Nanobody variants against a phosphopantothenoylcysteine decarboxylase-like protein

The target is a protein from Opisthokonta described as similar to phosphopantothenoylcysteine decarboxylase, accession Q8BZB2.

Target sequence: MEEPRKPENPNFTNLLIFATGSVATIKLPLLVQSLSEFDVNIRVIVSPSATRFLFAEDIQSIEKIAPIYRNEDEWAQPWARGDTVLHIELRKWAEVMLIAPLSANSLAAMAAGMCPGLGLSVVRAWDTTMRKKILVAPAMNTQMWLHPLTAQQLDVLRSWGWVKILDPVAKLLACGDLGVGGMMEVTDIIAEVIKEVELVKMNDV

Starting nanobody, numbered sequentially along the chain: QLQLVESGGGLVQAGGSMRLSCAASRNAIYITIGWHRQAPGKQRELVAKIVSDRIKYADSVKGRFTISRDNTKNTVYLQMNSLKVEDTAVYYCAALLREKIRWYWGQGTQVTVSS

Predicted structure:
């Protein structure tokens, strides 16, 4: 890191953002920049597949605002008995988690309790006491969205009580068909996240 | 352009009641809307807010103040009962608008509680 980022503010709400592999990941820089205008500390996890949609300029713009974590960072230093584990540090730090986009593959893994990699390990270790919410914004093509497994897997997440589904949008496609499964509009995602931040502040008093 | 206009302030004796109104210039969807106050020489503090269906009150006003909305009039109210001298402040209506995700503040209304 060549330029120091502003230190985190202990009075701000801790927001963890996890991006998975969808073309909607191109919106991640806008999400981070827009959310940074509020009283939140931001940390970002990107999955290997998400990095395919982020150019160097995108990574640089995010890193000016928030640290980016990858699967490899869990192995960044030799582990010794008594050391903390990165996904545990991140889930303890986070007061709100946003998964945007949540790909079909990551939805399936999440619903099954599989945790390949850093972001899903945070999810698997999440606080089950209902104090902290995970907001998820699914993003997948129409056929994946309409597949019976998608509804089933989303119902699993809903059953936990701490996961909130940010519903995908329907769009009229260039071919004239109605497409569904695209990620919720960035402005709406931001509004839902900031609403949750305001609810967390209610509990901190 | 959203404008918030407070009314209903004034002078009241301790133990009395007063209702503040905050009229919005148009219908809007809010992430949060509520009341803040600033006593002389003090920082502005939250009094009450609505986030979705949930309401939060500052501990100092809980049980005495009630926030409510009338969506047909685009108006938010603060009913203040059992007023204390310590409640003396300028009261501000504030809203975080979903459409633009930015704060709008009213100009404030003075509430003075005399003993």
């Amino acid at each position: 890191m060549e330029e120091p980022r502003k230190p985190e503010n202990p009075n701000f709400t801790n927001l963890l953002i996890f991006a998975t592999g969808s073309v909607a990941t191109i919106k991640l820089p806008l999400l981070v920049q827009s959310l940074s205008e509020f009283d939140v500390n931001i940390r970002v996890i990107v999955s290997p597949s998400a990095t395919r949609f982020l150019f160097a300029e995108d990574i640089q713009s995010i890193e000016k605002i928030a640290p980016i974590y990858r699967n490899e960072d869990e192995w960044a230093q030799p582990w010794a008995r008594g050391d903390t584990v990165l996904h545990i540090e991140l889930r303890k730090w986070a007061e709100v988690m946003l998964i945007a986009p949540l790909s079909a593959n990551s939805l399936a893994a999440m619903a099954a309790g599989m945790c390949p990699g850093l972001g899903l390990s945070v999810v698997r270790a999440w606080d089950t006491t209902m104090r902290k919410k995970i907001l998820v914004a699914p993003a997948m093509n129409t056929q994946m969205w309409l597949h019976p497994l998608t509804a089933q897997q989303l119902d699993v997440l809903r059953s936990w009580g701490w996961v909130k589904i940010l519903d995908p949008v329907a769009k009229l496609l260039a071919c004239g068909d109605l497409g569904v499964g695209g990620m919720m509009e960035v402005t709406d995602i931001i509004a839902e996240v900031i609403k949750e931040v305001e609810l967390v502040k209610m509990n901190d008093v | 352009q959203l404008q918030l206009v407070e009314s209903g302030g004034g002078l009241v004796q301790a133990g009395g009641s007063m209702r503040l109104s905050c009229a919005a210039s148009r219908n809007a969807i809010y992430i949060t809307i509520g009341w803040h106050r600033q006593a002389p020489g003090k920082q502005r503090e939250l009094v009450a807010k609505i986030v979705s269906d949930r309401i939060k009150y500052a501990d100092s006003v809980k049980g005495r103040f009630t926030i409510s909305r009338d969506n047909t009039k685009n108006t938010v109210y603060l009913q203040m009962n059992s007023l204390k001298v310590e409640d003396t402040a300028v009261y501000y209506c504030a809203a975080l608008l979903r459409e633009k995700i930015r704060w709008y503040w009213g100009q404030g209304t003075q509430v003075t509680v005399s003993s």

All structures and binding changes described here are computed predictions, not experimental observations.

What happens with Ile101Val, in the binder's CDR3?

Prediction: The change is predicted to improve binding. Ile101 lies against target Phe38, Thr187, Ile190 and Ala191, a mostly hydrophobic patch. Valine, one carbon smaller, keeps these contacts except Thr187, while binder Ile31 loses touch with target Ile194. Lost contacts do not explain a gain, though the smaller branched side chain may fit more easily. This design becomes the parent, on which further changes are made.

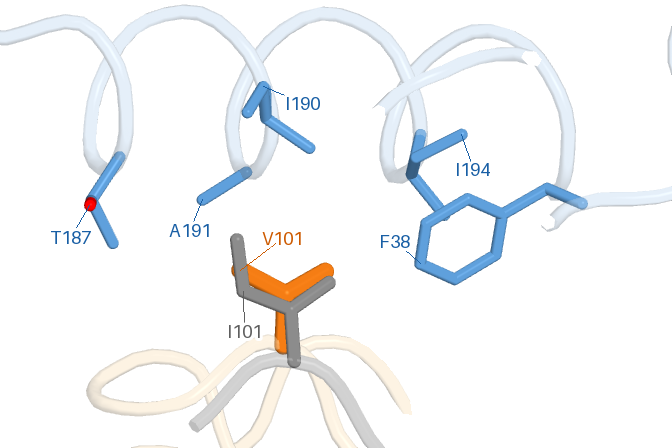
Ile101Val beside target Phe38, Thr187, Ile190, Ala191 and Ile194, with the old side chain gray, the new one orange and the target residues blue. Throughout, dashed lines are the polar contacts of just the one model drawn; only those that persist from model to model count as bonds in the text.

How does the binder fare with Val51Ile in CDR2 and Val101Phe in CDR3?

Prediction: It comes out far behind in the prediction, and the parent stays. In the parent, Val51 nestles against target Glu198, Leu199 and Met202, and Val101 against target Phe38, Ile190 and Ala191. The variant cannot be placed reliably on the target. Both changes add bulk where the surfaces already meet, so crowding is plausible, but neither can be singled out.

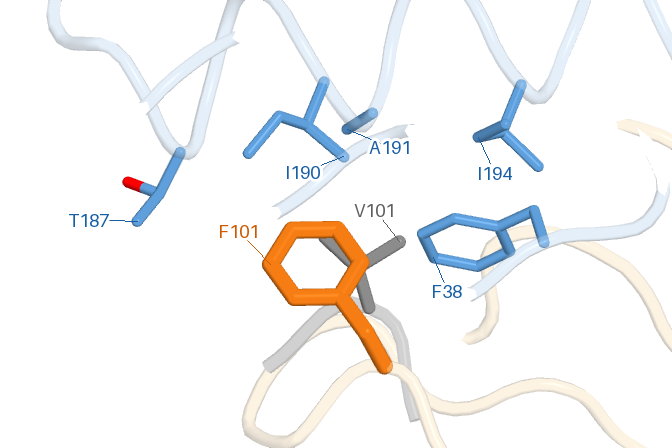
Val101Phe with target Phe38, Thr187, Ile190, Ala191 and Ile194.

What does Lys49Asn do in CDR2?

Prediction: Predicted binding is reduced. Binder Lys49 forms a salt bridge with target Glu198, whereas the shorter, neutral asparagine only grazes that residue and target Met202. The lost charge pair is the likely cost, and the lysine is kept.

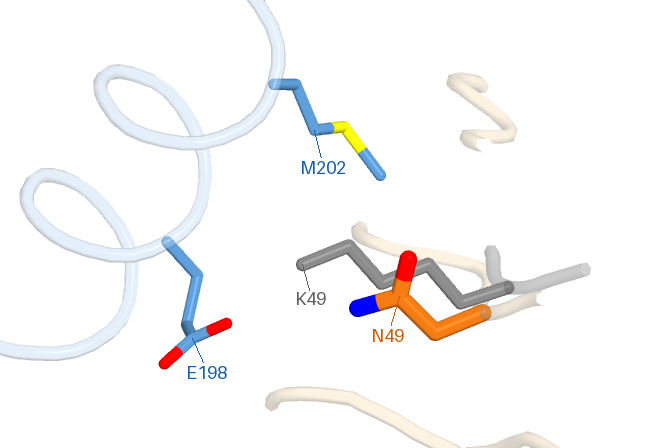
Lys49Asn with target Glu198 and Met202.

What about Lys56Arg in CDR2 together with Arg98Phe in CDR3?

Prediction: This design is predicted to bind worse than the parent and is set aside. Binder Arg56 does what the lysine did, making a hydrogen bond to the backbone of target Lys201 and resting on target Met202. Binder Phe98 touches target Ala191 and Glu192 but cannot reproduce the arginine's salt bridge to Glu192. The contacts point toward position 98, although this pair alone cannot settle the matter.

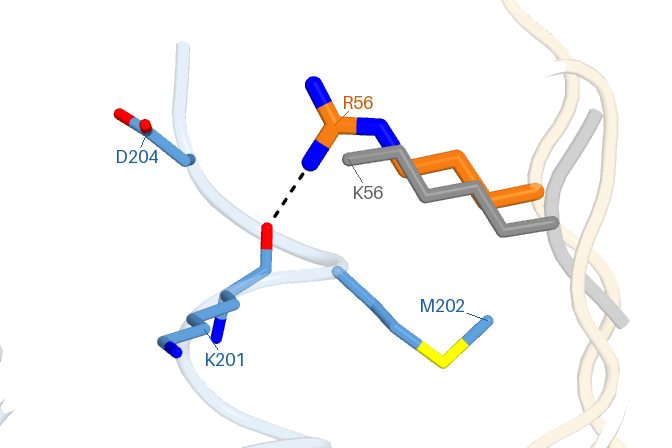
Lys56Arg with target Lys201, Met202 and Asp204.

Does Ile55Met, in CDR2, make a difference?

Prediction: Predicted binding is essentially unchanged. Both side chains only brush target Met202, which suggests that this position contributes little directly. A contact appears between binder Thr32 and target Glu198 without an evident benefit, and the parent keeps Ile55.

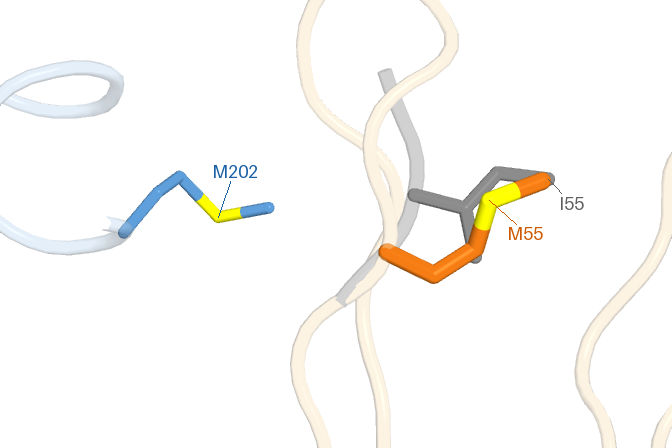
Ile55Met with target Met202.

What follows from pairing Val51Leu with Val101Trp?

Prediction: The pair is predicted to impair binding severely and is dropped. No dependable complex emerges to show what becomes of the valines' contacts around target Leu199 and Phe38. Leucine is longer than valine and branches differently, and tryptophan is much larger, so either could disturb the fit.

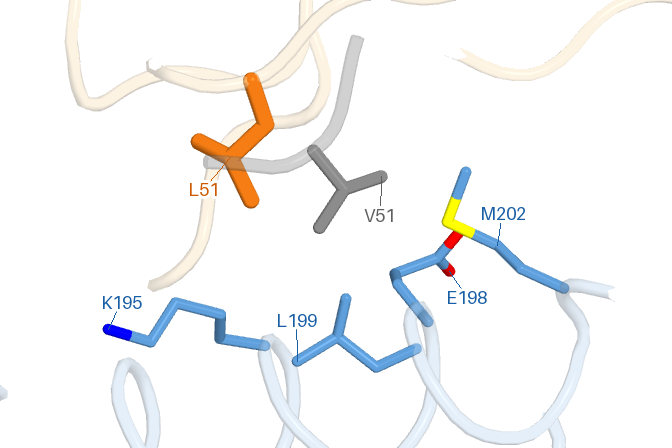
Val51Leu laid onto the parent's pose, with target Lys195, Glu198, Leu199 and Met202.

And what does Val101Trp do on its own?

Prediction: The design is predicted to bind far worse, so Val101 stays. Valine's packing against target Phe38, Ile190 and Ala191 gives way to an uncertain arrangement. With valine ahead of isoleucine and tryptophan far behind, this patch seems to have room for only a small side chain. The change could account for the previous result by itself, leaving the effect of Val51Leu unknown.

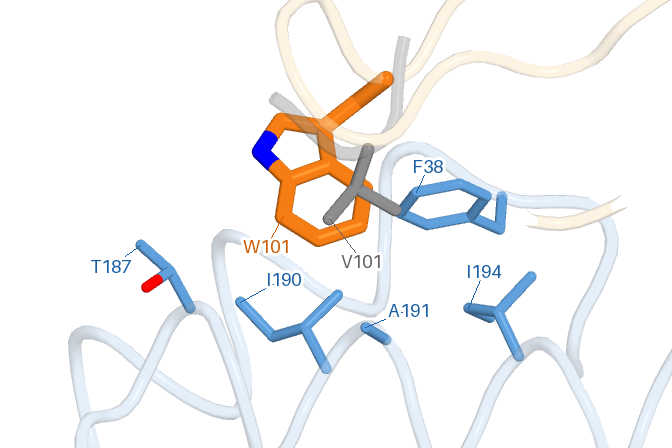
Val101Trp with target Phe38, Thr187, Ile190, Ala191 and Ile194.

How does Arg98Phe fare when Lys56 is left alone?

Prediction: It comes out behind the parent in the prediction and is not kept. The ring again lies against target Ala191 and Glu192 without a salt bridge. Binder Ile31 gains contacts with target Ile194 and Glu198, and binder Val101 with Ile194, yet these do not make up the difference. Extra packing appears to be a poor substitute for the charge pair.

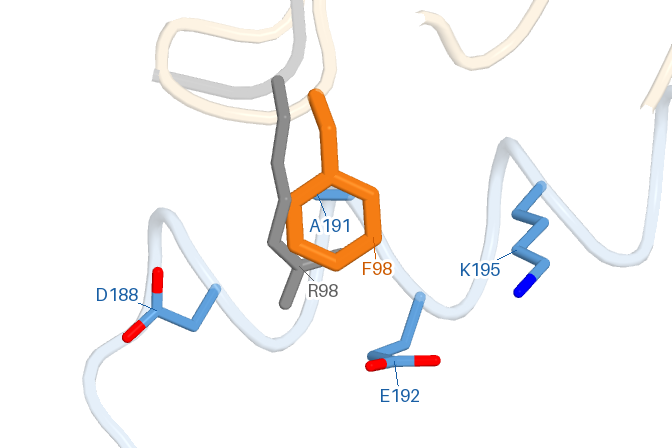
Arg98Phe with target Asp188, Ala191, Glu192 and Lys195.

What about Arg98Thr at the same position?

Prediction: Predicted binding is greatly reduced, and Arg98 remains. The variant's placement is too uncertain to read contacts from. Threonine lacks the charge to pair with target Glu192 and may also be too short to cover target Ala191, which could explain why it fares worse than phenylalanine.

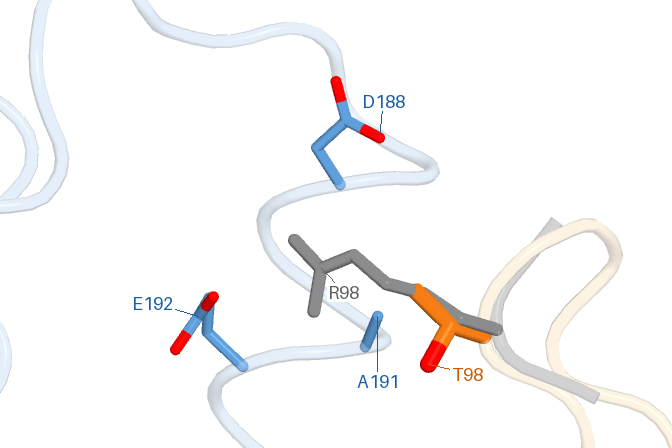
Arg98Thr with target Asp188, Ala191 and Glu192.

What is the effect of Ile31Val in CDR1 combined with Val51Arg in CDR2?

Prediction: The combination is predicted to be very harmful, and neither change is carried forward. In the parent, Ile31 meets Ala191 and Lys195 on a target helix, and Val51 meets Glu198, Leu199 and Met202 farther along it. The variant finds no convincing position. Trimming Ile31 may loosen the packing, and a long, charged arginine may suit the partly hydrophobic site poorly despite Glu198, but the effects cannot be separated.

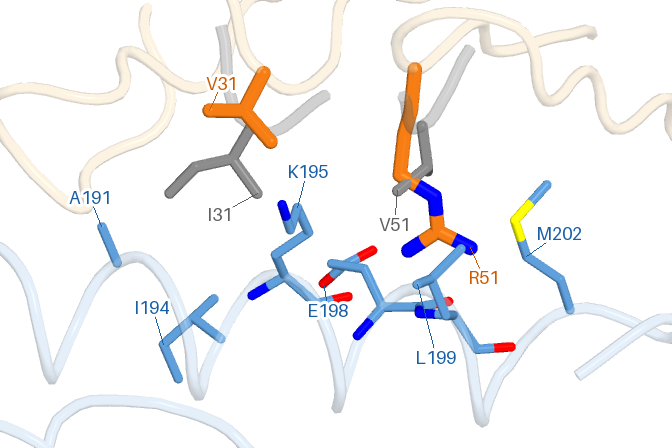
Val51Arg and Ile31Val laid onto the parent's pose, with target Ala191, Ile194, Lys195, Glu198, Leu199 and Met202.

How does the binder respond to Glu99Tyr in CDR3?

Prediction: It is predicted to bind much worse, so Glu99 is retained. The glutamate makes only glancing contact with target Thr187, and the tyrosine variant has no reliable placement. The contacts do not explain so large a loss, though an effect on the loop's shape is possible.

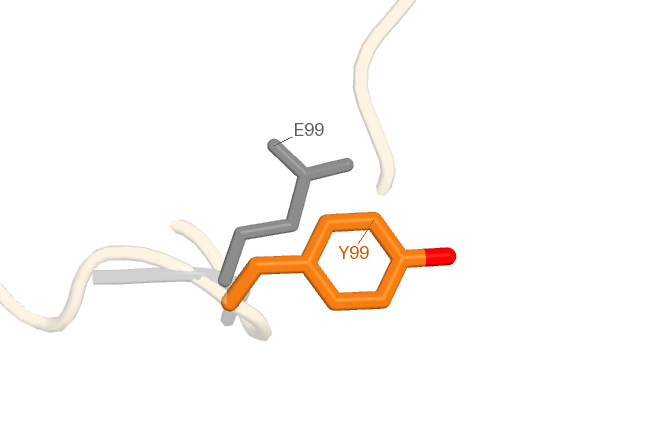
Glu99Tyr laid onto the parent's pose, with no target residue close enough to be drawn.

What happens when Arg54Gly in CDR2 accompanies Arg98Lys in CDR3?

Prediction: The design falls far behind in the prediction, leaving the parent in place. There, Arg54 leans on target Met202, while Arg98 touches target Ala191 and pairs with target Glu192. The variant's contacts are unresolved. Glycine removes a side chain and can loosen the backbone, and lysine keeps the charge but lacks arginine's broad hydrogen-bonding tip. Either could matter, and a positive charge at 98 is not enough to sustain this design.

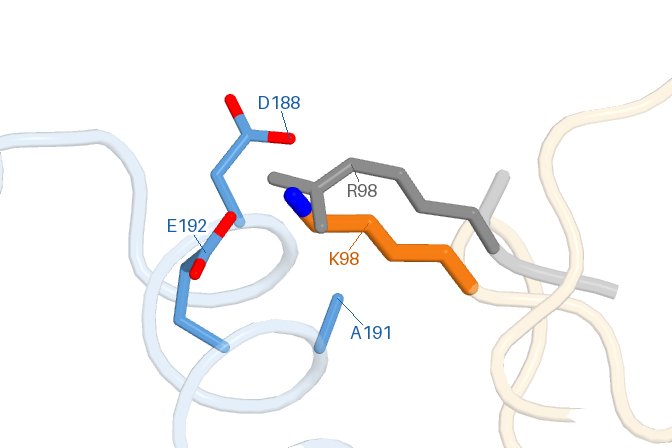
Arg98Lys laid onto the parent's pose, with target Asp188, Ala191 and Glu192.

What does the charge reversal Lys100Asp do in CDR3?

Prediction: The change is predicted to be helpful, and this design becomes the parent. Binder Lys100 has no consistent contact with the target, and aspartate only skims target Thr187. That light touch hardly explains the gain, which might instead come from removing the lysine or altering the loop's conformation.

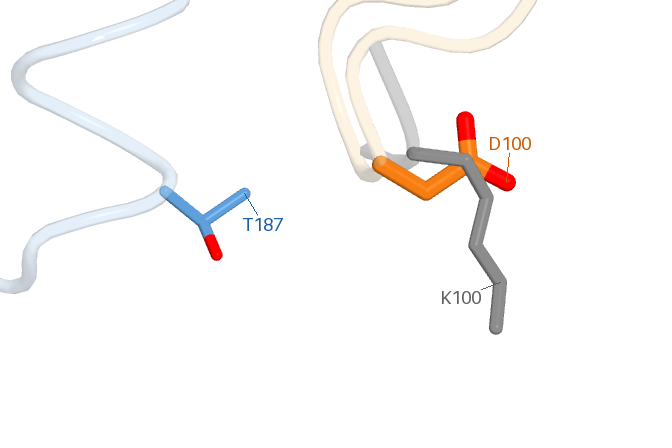
Lys100Asp with target Thr187.

How do Lys56Ile in CDR2 and Arg98Glu in CDR3 fare together?

Prediction: They are predicted to impair binding greatly, and both are dropped. In the current parent, Lys56 rests on target Met202, and Arg98 touches target Ala191 and forms salt bridges with both Asp188 and Glu192. The variant yields no trustworthy complex. Glutamate would probably be repelled by those acidic target residues, although the change at 56 may also contribute.

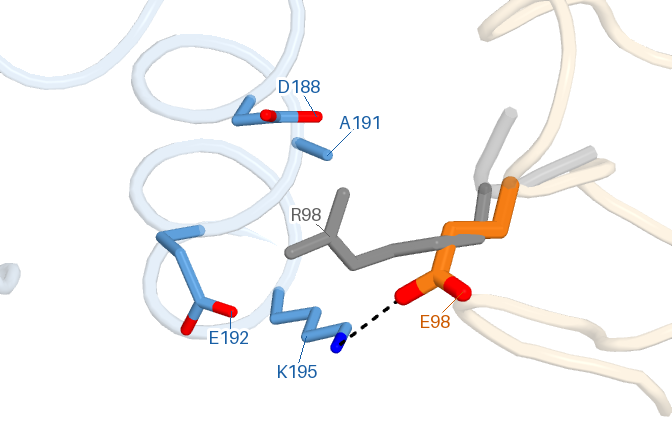
Arg98Glu with target Asp188, Ala191, Glu192 and Lys195.

What comes of Lys49Tyr in CDR2 with Leu96Val in CDR3?

Prediction: Predicted binding is sharply reduced, and the parent stands. Where the variant sits is unclear. Tyrosine cannot replace the salt bridge from binder Lys49 to target Glu198, and valine may fall short of target Phe38 and Ile194, which binder Leu96 only just reaches. The earlier Lys49Asn result makes the salt bridge a suspect, without showing how the loss divides.

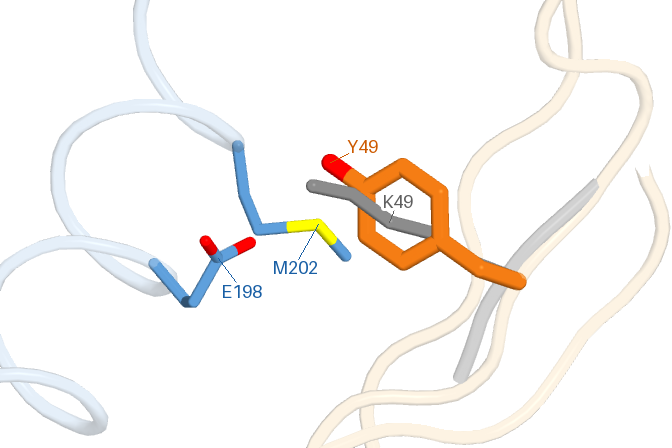
Lys49Tyr laid onto the parent's pose, with target Glu198 and Met202.

What about Thr32Val in CDR1 with Asp100Val in CDR3?

Prediction: This design comes out ahead in the prediction, and both changes are kept. Binder Thr32 has no persistent target contact in the parent, whereas valine, with a methyl in place of the hydroxyl, settles against target Glu198, presumably along its carbon chain. Binder Val100 grazes target Thr187 just as aspartate did. The new packing may help, but neither change is isolated. A negative charge at 100 does not appear to be required.

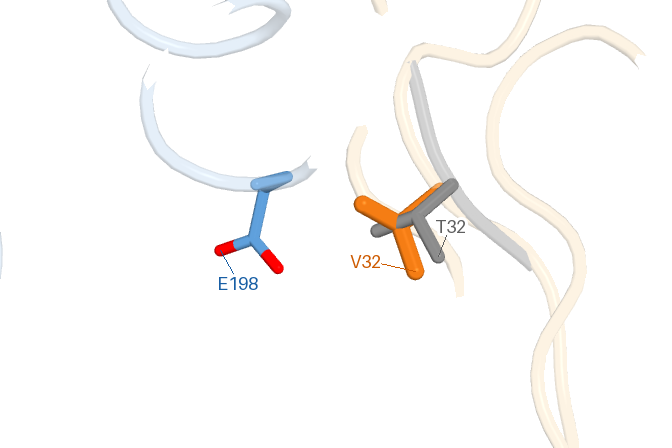
Thr32Val with target Glu198.

The best design overall carries Thr32Val, Lys100Val and Ile101Val relative to the start. It is predicted to bind far better than the starting nanobody, with moderate confidence in the modelled interface.

Final sequence: QLQLVESGGGLVQAGGSMRLSCAASRNAIYIVIGWHRQAPGKQRELVAKIVSDRIKYADSVKGRFTISRDNTKNTVYLQMNSLKVEDTAVYYCAALLREVVRWYWGQGTQVTVSS

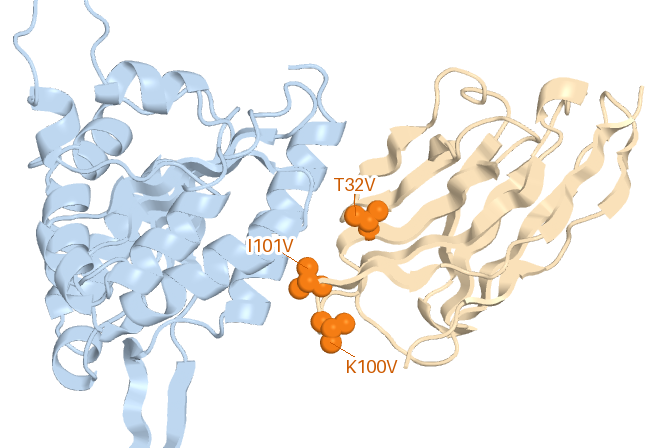
The whole final complex, with the target pale blue, the binder pale orange and the side chains that differ from the start as orange spheres.

What does this target want from a binder?

The predictions favor a binder that lies along the target's helical stretch from Thr187 to Met202 and meets its acidic residues with long, positive side chains. Binder Arg98 pairs with target Asp188 and Glu192, and binder Lys49 with target Glu198.

Around these charge pairs, the favored design uses aliphatic packing, most clearly a small valine at 101 against target Phe38, Ile190 and Ala191. It also sets Leu96 against target Phe38, Ile31 against target Ala191 and Lys195, Val32 against target Glu198, and Val51 against target Glu198, Leu199 and Met202. Binder Arg54 and Lys56 both rest on target Met202, with hydrogen bonds to target Asn203 and the Lys201 backbone, respectively. Preferences at binder positions 31, 32, 51, 54, 56 and 96 are less certain because none is changed alone.

The predictions argue against removing the positive charge at 49 or 98, putting a bulky aromatic at 101, or replacing Glu99 with tyrosine. Every design that enlarges Val51 also falls far behind, though always in the company of another change.